# Problems at a Charged Rim: An Antibody Fv Against an RCK N-Terminal Domain Protein

The target is an RCK N-terminal domain-containing protein from a Blastocatellia bacterium; the sequence may be one domain of it. The chosen site poses a mixed chemical problem. Strands offer greasy side chains (Leu30, Leu65, Leu81, Val83), while the loops around them carry both charges: Lys8, Lys10 and Arg14 beside Glu12, Asp13, Asp26 and Asp27. A binder must cover the grease without burying a charge that has no partner.

The binder is an antibody Fv. H: marks its heavy chain and L: its light chain; residues without a prefix belong to the target. Numbering runs sequentially along each chain. Every structure and verdict below is a model's computed opinion of the interface, not a laboratory measurement.

Target sequence: MFRRVRHKPKLEDRLKCAWCGDDIADDVELFGIGAKARPDIDLAGQEGTLIDIFLARKDRNVQALVVTRDSPAKREGRDLLFVACGESCAEALRQAVGKEIELA

Starting design, the first parent: VH: QVQLVESGGGVVQPGGSLRLSCAASGFYFGSFTLHWVRQVPGKGLEWVAIIGLLGGMQYYADSVQGRFTISRDNSKKTLFLRMNSLRAEDTAVYYCAKASRRSGTLSYWGQGTLVTVSS VL: DIQMTQSPSTLSASVGDRVTITCRASQGISDDLAWYQQKPGKAPKLLIYKASSLQSGVPSRFSGSGSGTEFTLTITSLQPEDFATYYCQQSYDFWTFGQGTKVEIK

Modelled complex:
């Protein structure tokens, strides 16, 4: 039985849109795109952090949150959350991510 | 305007349970990290639990891990704290608070609800 | 765990005085430090975030400084409504509050 590992929350001071890269102010609604990591991807030790995900078809990195083990998103089958600042950026992310990663 | 209103506090015996609620308005509820923070009357502040934006994170203070459960219902814009196996040291005013995206600090707080655990 | 130590525990001052409260972290926390004001029977109110940034709606007589392990909250002209307890809080590694400083107005 593994011990519970205490992770430092890693959300940045200034949340940025994963598609356009702009800061997201407190008065802007967030849009989330959930995804499942492939079984061969090891996210241990990165829970609660923002990481770069490389999208080969777009030749770019996009930020994703690695969801925590006991979170609602994890229970819904999501390993990763991409955050967008509006419907246009969210749709672009969904299309781009969905071609390379299983959406959840 | 941002509002947070706690409810569900009361008197309970050791070993008992309570569920606290925090009704929220004036912001995109699911888009923000939310906290429970408690304060023993006449004492300082103690962080209790966090549930992250979009449901991506959930953490507890060591003192409550395994006994308390934070959750939220986005359709009702309500944050919850289920407290089980209550102890005398859990006696406190419990606040819900909304974190700022800019700093992660607690920019808005509710008025608090008192939980008293006494035999 | 990161401990936050405030000094003094209690401070008495007159209206118009310059007041300084210090907060020390048991290890470096960069600028991940906030200051809160709390009046009796009320919830805390955020004053300063990221060590030195003033929260919207907070009077400019409040200011914060410091980084790493040593932090200061300053009130440059104490007003009657500033009678309160002040808390620092780190958010570098989880969340820890200082024990508080009570400011009393003579």
């Amino acid at each position: 039985m593994f011990r519970r590992v205490r992770h430092k929350p890693k959300l940045e001071d200034r949340l940025k849109c994963a598609w356009c890269g702009d800061d997201i102010a407190d008065d802007v609604e967030l849009f989330g795109i959930g995804a499942k990591a492939r079984p061969d991807i090891d996210l241990a030790g990165q829970e609660g952090t923002l990481i770069d995900i490389f999208l080969a078809r777009k030749d770019r990195n996009v930020q994703a949150l690695v969801v925590t083990r006991d979170s609602p998103a994890k229970r819904e089958g999501r390993d990763l959350l991409f955050v967008a600042c509006g419907e246009s950026c969210a749709e672009a992310l969904r299309q781009a991510v969905g071609k390379e990663i299983e959406l959840a | 305007q941002v509002q947070l209103v706690e409810s569900g506090g009361g008197v309970v015996q050791p070993g008992g349970s309570l569920r606290l609620s925090c009704a929220a308005s004036g912001f995109y509820f699911g888009s923000f990290t939310l906290h429970w923070v408690r304060q023993v009357p006449g004492k300082g502040l103690e962080w209790v639990a966090i549930i992250g934006l979009l449901g991506g994170m959930q953490y507890y203070a060591d003192s409550v891990q395994g006994r308390f459960t934070i959750s939220r219902d986005n359709s009702k814009k309500t944050l919850f704290l289920r407290m089980n196996s209550l102890r005398a040291e859990d006696t406190a005013v419990y606040y819900c608070a909304k974190a700022s995206r800019r700093s992660g600090t607690l920019s808005y707080w509710g008025q608090g609800t008192l939980v008293t655990v006494s035999s | 765990d990161i401990q936050m130590t405030q000094s003094p525990s209690t401070l008495s001052a007159s209206v118009g005085d310059r007041v300084t409260i210090t907060c020390r972290a048991s290890q470096g926390i960069s600028d991940d430090l906030a200051w809160y004001q709390q009046k009796p029977g009320k919830a805390p109110k955020l004053l300063i975030y990221k060590a030195s940034s003033l929260q919207s709606g907070v009077p400019s007589r409040f200011s914060g400084s410091g980084s790493g392990t040593e932090f200061t909250l300053t009130i440059t002209s104490l007003q009657p409504e500033d009678f309160a307890t002040y808390y620092c809080q780190q958010s570098y590694d989880f969340w820890t509050f200082g024990q508080g400083t009570k400011v009393e107005i003579k």

Each candidate is compared with the current parent, and replaces it only where the text says so.

## CDR-H2 over the strands

Problem: H:Met57 lies in CDR-H2, against Gly48, Leu65 and Thr68. What does H:p.Met57Tyr do?

Solution: The predicted effect is positive, and this candidate becomes the parent. The tyrosine keeps Leu65 and Thr68 and exchanges Gly48 for Pro9. An aromatic ring probably suits this mix of leucine, proline and threonine. The gain comes even though L:Lys50 loses its salt bridge with Asp13.

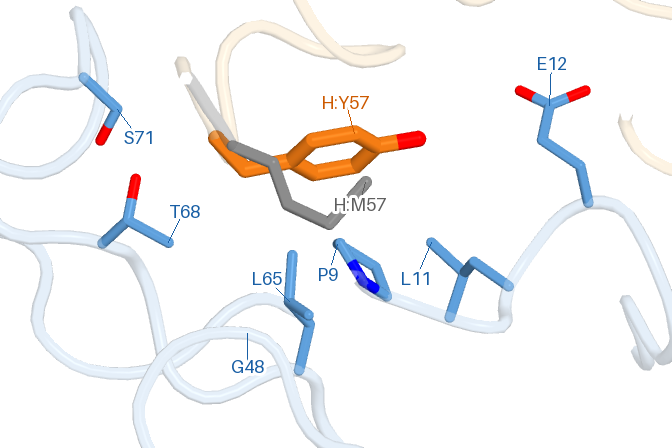
H:p.Met57Tyr, with the old side chain in gray, the new one in orange and target residues Pro9, Leu11, Glu12, Gly48, Leu65, Thr68 and Ser71 in blue. These views use one predicted model apiece and draw its polar contacts as dashes; the description keeps to bonds found in a majority of the models.

Problem: The same position now holds tyrosine, touching Pro9, Leu65 and Thr68. Could it carry a positive charge, as in H:p.Tyr57Arg?

Solution: This mutation is predicted to be very harmful, and the parent stays. The arginine touches only Thr49, the whole pose shifts, and the backbone pairing of H:Gly55 with Ala73 and H:Gly56 with Thr68 disappears. A likely reason is that a charged side chain is a poor replacement for a ring beside Leu65.

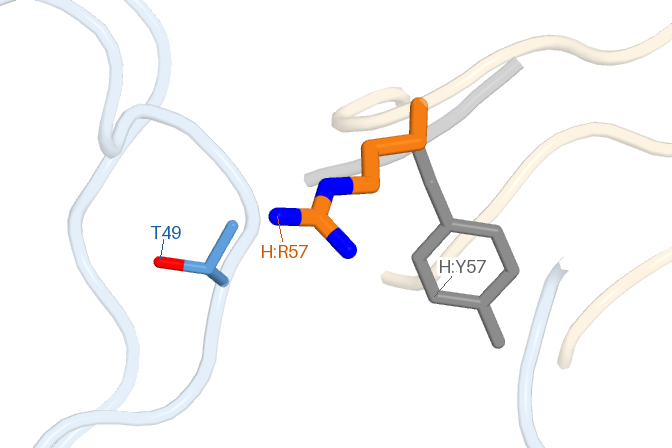
H:p.Tyr57Arg, with the old binder laid onto the new pose and target residue Thr49 drawn.

Problem: Nearby, H:Leu53 covers Leu11, Glu12 and Leu30, while H:Gly55 pairs through its backbone with Ala73. What follows from H:p.Leu53Tyr/p.Gly55Asp?

Solution: The predicted effect is strongly positive, and the pair enters the parent. H:Tyr53 now reaches Leu11, Leu15, Leu30 and Val83. H:Asp55 keeps the backbone pairing and adds contact with Pro72, and the L:Lys50 salt bridge with Asp13 returns. The larger ring plausibly covers more grease, but the mutations came together, so their shares are unknown.

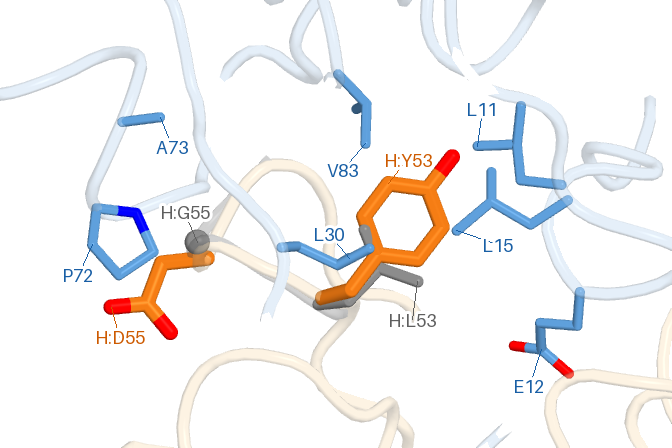
H:p.Leu53Tyr/p.Gly55Asp, with target residues Leu11, Glu12, Leu15, Leu30, Pro72, Ala73 and Val83 drawn.

## CDR-H1, CDR-H3 and the light-chain edge

Problem: In CDR-H1, H:Ser31 touches Leu30 and its side chain hydrogen-bonds to that residue's backbone. In CDR-H3, H:Ser100 sits loosely near Glu12 and Asp26. How does H:p.Ser31Thr/p.Ser100Lys fare?

Solution: Badly: the predicted effect is strongly negative, and the parent stays. H:Thr31 still touches Leu30 but the hydrogen bond is gone, and H:Tyr28 loses Asp27 and Val28. H:Lys100 makes no firm contact with either nearby acid. The lost hydrogen bond may contribute, though this candidate cannot separate the two mutations.

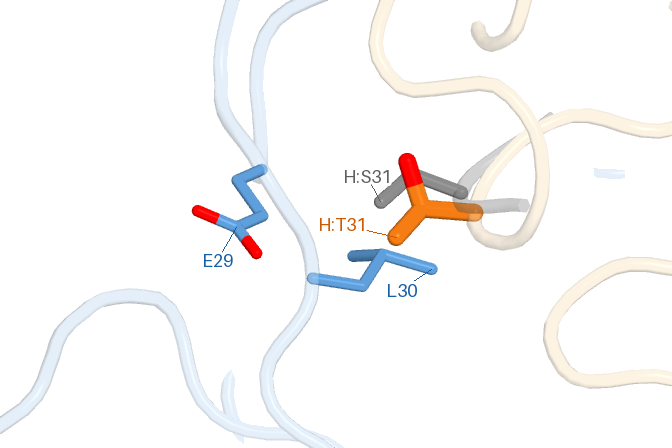
H:p.Ser31Thr, with target residues Glu29 and Leu30 drawn.

Problem: In CDR-L3, the backbone of L:Ser91 hydrogen-bonds to Lys8. Does L:p.Ser91Asn change the picture?

Solution: Hardly. The mutation is predicted to be harmless, but with no gain the parent stays. The hydrogen bond vanishes and asparagine comes only marginally near Lys10, so this edge contact seems dispensable.

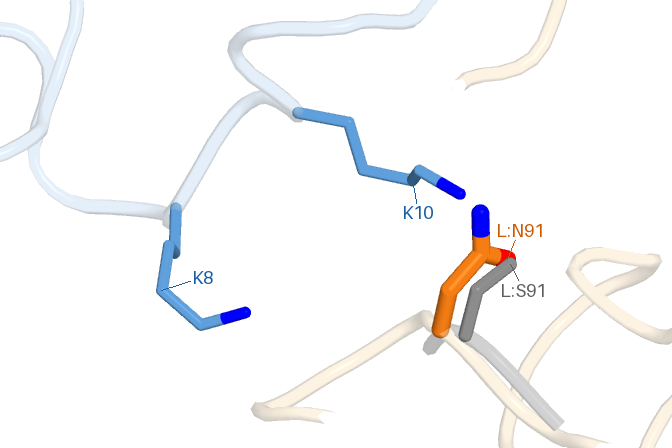
L:p.Ser91Asn, with target residues Lys8 and Lys10 drawn.

Problem: L:Trp95, also in CDR-L3, lies against Lys8. Will a smaller aromatic serve, as in L:p.Trp95Tyr?

Solution: Yes, about equally well: the predicted effect is neutral, and the parent is kept. Tyrosine moves to Pro9 and hydrogen-bonds to Glu12. One set of contacts appears to stand in for the other.

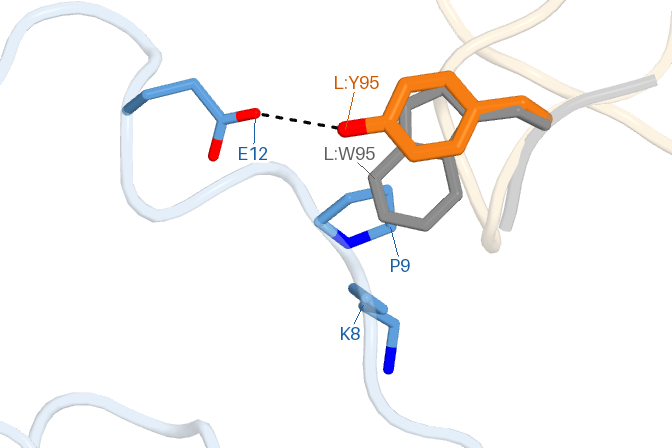
L:p.Trp95Tyr, with target residues Lys8, Pro9 and Glu12 drawn.

## From the base of CDR-H2 to CDR-H3

Problem: H:Ile51 in CDR-H2 rests against Pro72. What happens with an acid there, H:p.Ile51Asp?

Solution: The mutation is predicted to be very harmful, and the parent stands. Aspartate finds no steady target contact and the pose shifts; H:Ser31 loses its hydrogen bond to Leu30, and H:Tyr53 loses Leu15. The probable cause is a charge placed where a greasy side chain met proline.

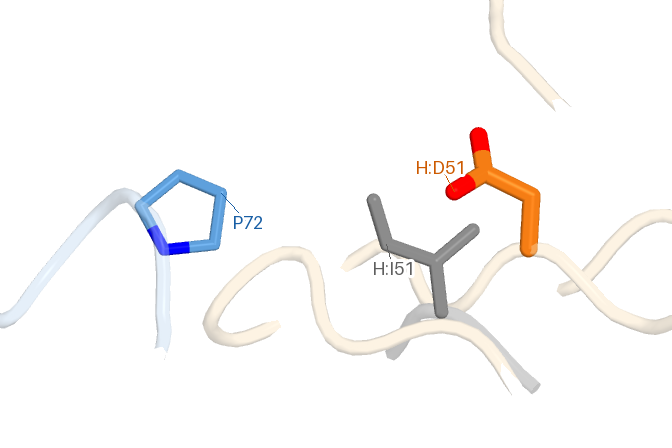
H:p.Ile51Asp, with target residue Pro72 drawn.

Problem: L:Phe94 in CDR-L3 leans on Lys8. Is its ring needed, or will L:p.Phe94Leu do?

Solution: Leucine will do, since the predicted effect is neutral; the parent is unchanged. The new side chain has no steady contact, while H:Tyr53 gains Glu12 and Leu65. Those gains may offset the loss.

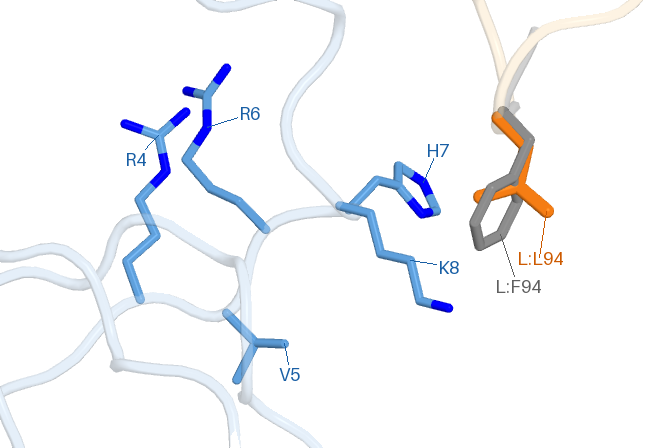
L:p.Phe94Leu, with target residues Arg4, Val5, Arg6, His7 and Lys8 drawn.

Problem: H:His35 in CDR-H1 comes only faintly close to Glu12. Does H:p.His35Lys, which puts a positive charge near that acid, pay off?

Solution: No benefit is predicted, and no harm, so the parent remains. Lysine does form a salt bridge with Glu12, and H:Tyr53 gains a hydrogen bond to the backbone of Leu11. The contacts do not explain why these additions count for so little.

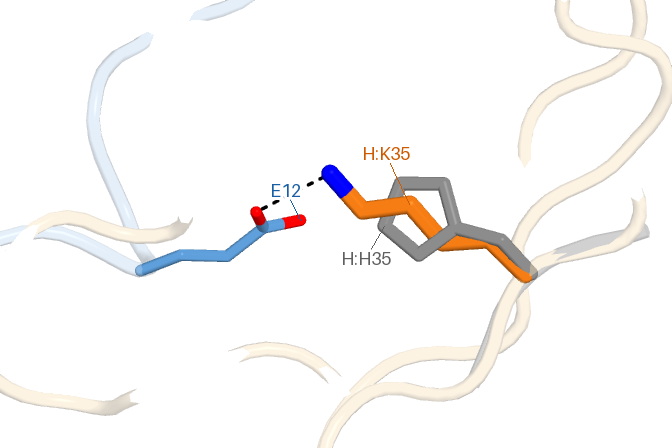
H:p.His35Lys, with target residue Glu12 drawn.

Problem: H:Arg102 in CDR-H3 pairs backbone to backbone with Arg14. What does H:p.Arg102Phe alter?

Solution: Little that matters to the prediction: the mutation is rated harmless and the parent is retained. The backbone pairing survives and the new ring touches Ala25. The arginine side chain itself is probably not essential.

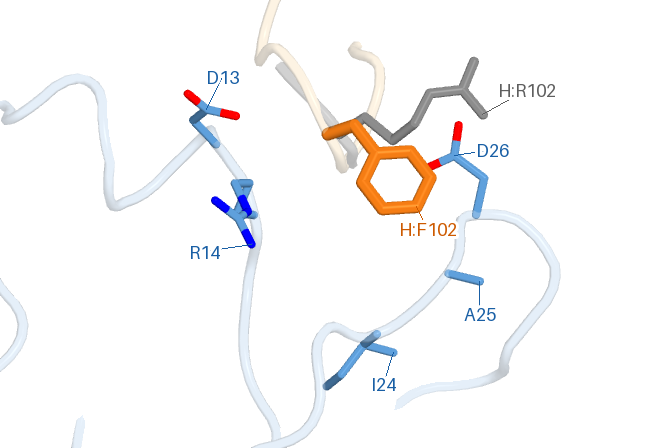
H:p.Arg102Phe, with target residues Asp13, Arg14, Ile24, Ala25 and Asp26 drawn.

## CDR-H1 and CDR-H2 beside Leu30 and Thr68

Problem: H:Ser31 again, still touching Leu30 and hydrogen-bonded to its backbone. Would more grease help, as in H:p.Ser31Ile?

Solution: It is predicted to be very harmful, so the parent is not replaced. Isoleucine touches both Glu29 and Leu30 but cannot make the side-chain hydrogen bond. H:Tyr28 also loses Asp27, and H:Arg101 loses Leu30. Extra greasy surface does not appear to repay the lost polar contact.

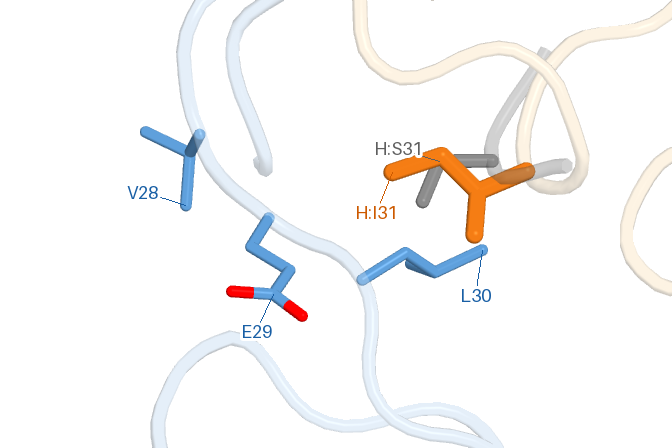
H:p.Ser31Ile, with target residues Val28, Glu29 and Leu30 drawn.

Problem: H:Gly56 in CDR-H2 pairs with Thr68 through its backbone. L:Asp32 in CDR-L1 forms a salt bridge with Lys10 but also lies near the like charge of Asp13. How does H:p.Gly56Asp/L:p.Asp32Thr score?

Solution: The predicted effect is strongly negative, and the parent holds. H:Asp56 keeps the pairing and touches Leu65, whereas L:Thr32 has no steady contact. The salt bridges of L:Asp32 with Lys10 and L:Lys50 with Asp13 are both lost, as is the hydrogen bond from H:Tyr57 to Glu12. Lost charge pairing is a plausible factor, but neither mutation can be blamed alone.

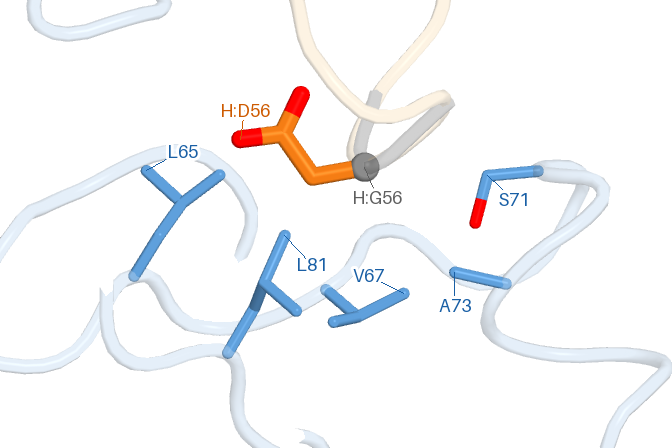
H:p.Gly56Asp, with target residues Leu65, Val67, Ser71, Ala73 and Leu81 drawn.

Problem: H:Tyr59, at the end of CDR-H2, rests on Pro9. Can a plain greasy side chain replace it, as in H:p.Tyr59Leu?

Solution: Not without cost: the predicted effect is negative, and the parent stays. Leucine leaves Pro9 for His7, and L:Phe94 gains Arg6. Losing the aromatic ring may be what hurts.

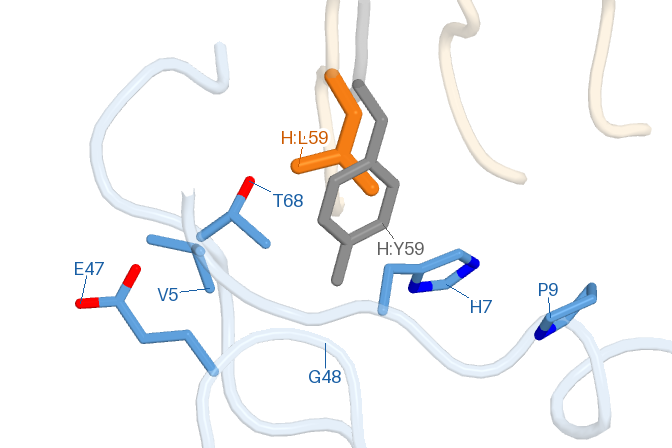
H:p.Tyr59Leu, with target residues Val5, His7, Pro9, Glu47, Gly48 and Thr68 drawn.

Problem: Back at H:Gly56, what does the smallest possible side-chain addition do, H:p.Gly56Ala?

Solution: It is predicted to be harmless, and the parent carries on. The backbone pairing with Thr68 persists, and a backbone hydrogen bond to Ser71 joins it. A methyl group seems small enough to be tolerated.

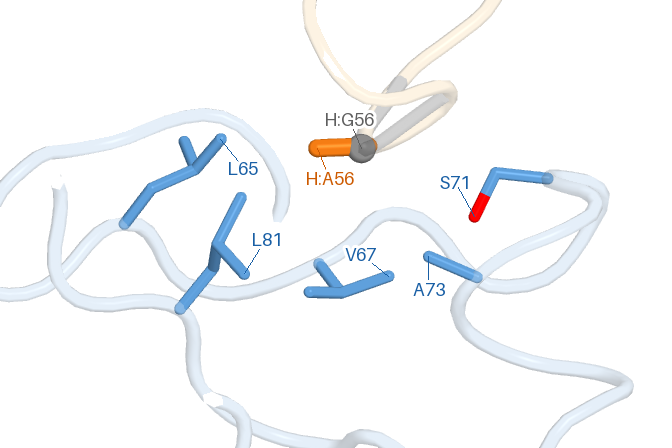
H:p.Gly56Ala, with target residues Leu65, Val67, Ser71, Ala73 and Leu81 drawn.

Problem: H:Gln58 holds Thr68 with its backbone and the backbone of Asp70 with its side chain, while touching Asp70 and Ser71. Is that polar side chain worth keeping, or is H:p.Gln58Ile preferable?

Solution: Isoleucine is predicted to be helpful and becomes the new parent. The backbone hydrogen bond to Thr68 remains; the one to Asp70 is given up, and the side chain now meets Ser71 and Pro72. Greasy contact with proline probably outweighs the lost hydrogen bond.

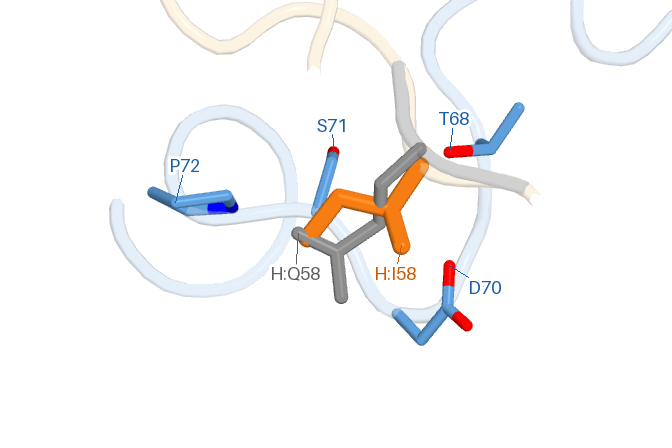
H:p.Gln58Ile, with target residues Thr68, Asp70, Ser71 and Pro72 drawn.

## CDR-H1 and the tip of CDR-H3

Problem: H:Tyr28 in CDR-H1 covers Asp27, Val28 and Glu29. Does its hydroxyl matter? Consider H:p.Tyr28Phe.

Solution: Apparently not much: the predicted effect is neutral, and the parent is kept. Phenylalanine holds Val28 and Glu29 and lets go of Asp27. The ring seems sufficient.

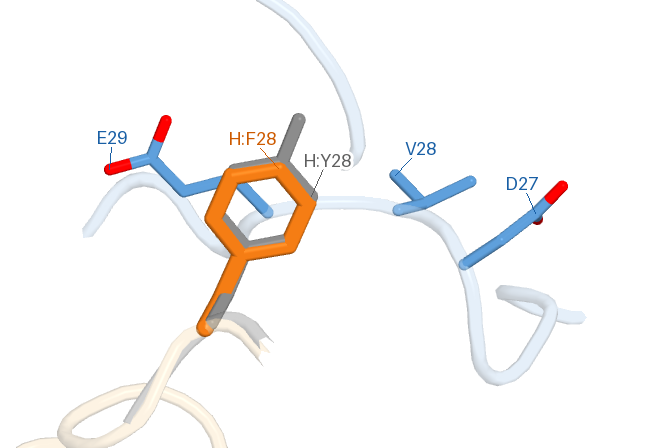
H:p.Tyr28Phe, with target residues Asp27, Val28 and Glu29 drawn.

Problem: What if H:Ser31 is simply trimmed, as in H:p.Ser31Ala?

Solution: The mutation is predicted to be harmful, and the parent stays. Alanine still touches Leu30 but has no side chain able to hydrogen-bond. H:Tyr28 loses Asp27 and H:Arg101 loses Leu30. The missing hydrogen bond is the likeliest reason.

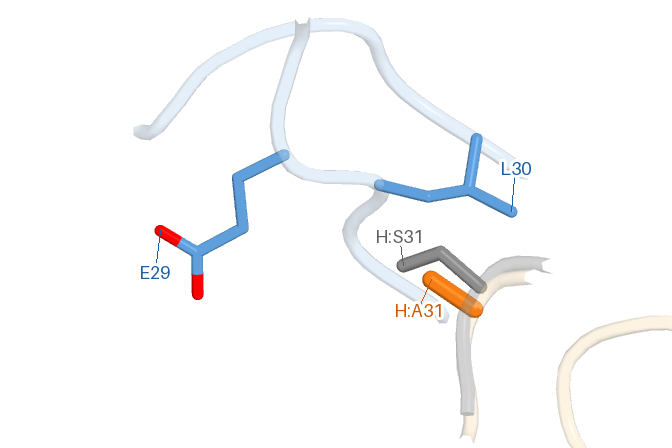
H:p.Ser31Ala, with target residues Glu29 and Leu30 drawn.

Problem: H:Gly104 in CDR-H3 scarcely meets Glu12. Does adding bulk with H:p.Gly104Ile help?

Solution: Its predicted effect is neutral, so the parent is unchanged. Isoleucine touches Leu11, H:Tyr59 gains Pro9, and H:Ser103 pairs with the backbone of Asp13. Why these extras bring no advantage is not clear from the contacts.

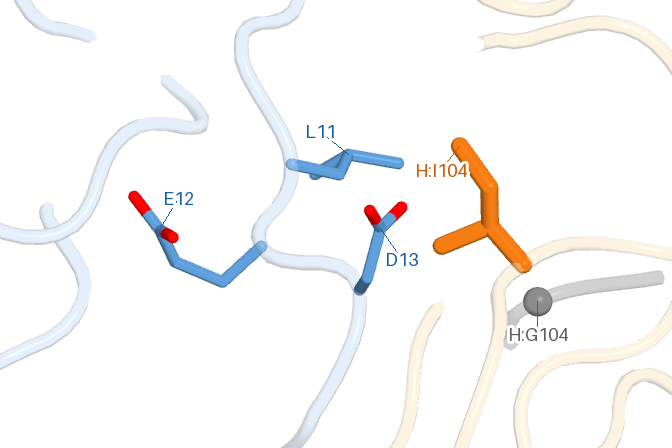
H:p.Gly104Ile, with target residues Leu11, Glu12 and Asp13 drawn.

## The final parent

The overall best is the parent carrying H:p.Met57Tyr/p.Leu53Tyr/p.Gly55Asp/p.Gln58Ile. Its predicted improvement over the starting design is large, and its modelled interface is confident.

Final design: VH: QVQLVESGGGVVQPGGSLRLSCAASGFYFGSFTLHWVRQVPGKGLEWVAIIGYLDGYIYYADSVQGRFTISRDNSKKTLFLRMNSLRAEDTAVYYCAKASRRSGTLSYWGQGTLVTVSS VL: DIQMTQSPSTLSASVGDRVTITCRASQGISDDLAWYQQKPGKAPKLLIYKASSLQSGVPSRFSGSGSGTEFTLTITSLQPEDFATYYCQQSYDFWTFGQGTKVEIK

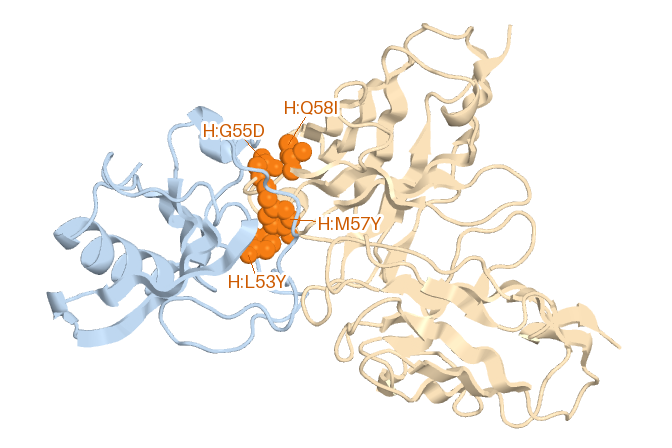
The whole final complex, with the target in pale blue, the binder in pale orange and the side chains that differ from the start as orange spheres.

## What this target wants from a binder

The predictions favor a CDR-H2 that lays rings and greasy side chains over the strands. Tyrosine is preferred to methionine or arginine at H:57, and to leucine at H:59. Tyrosine at H:53 came with aspartate at H:55, so that pair is best treated as a unit. Near Pro72, isoleucine is favored at H:51 over aspartate and at H:58 over glutamine.

H:31 wants serine, touching Leu30 and hydrogen-bonding to its backbone. Alanine and isoleucine both do worse there; threonine did too, but only alongside another mutation. H:28 accepts either tyrosine or phenylalanine. H:56 accepts glycine or alanine, while aspartate remains doubtful because it was tried only together with the loss of L:Asp32.

The tested changes at H:35, H:102, H:104, L:91, L:94 and L:95 make little predicted difference, so a new contact there is no promise of a gain. Above all, the predictions advise against placing a charge at H:51 or H:57, where the binder meets proline and leucine.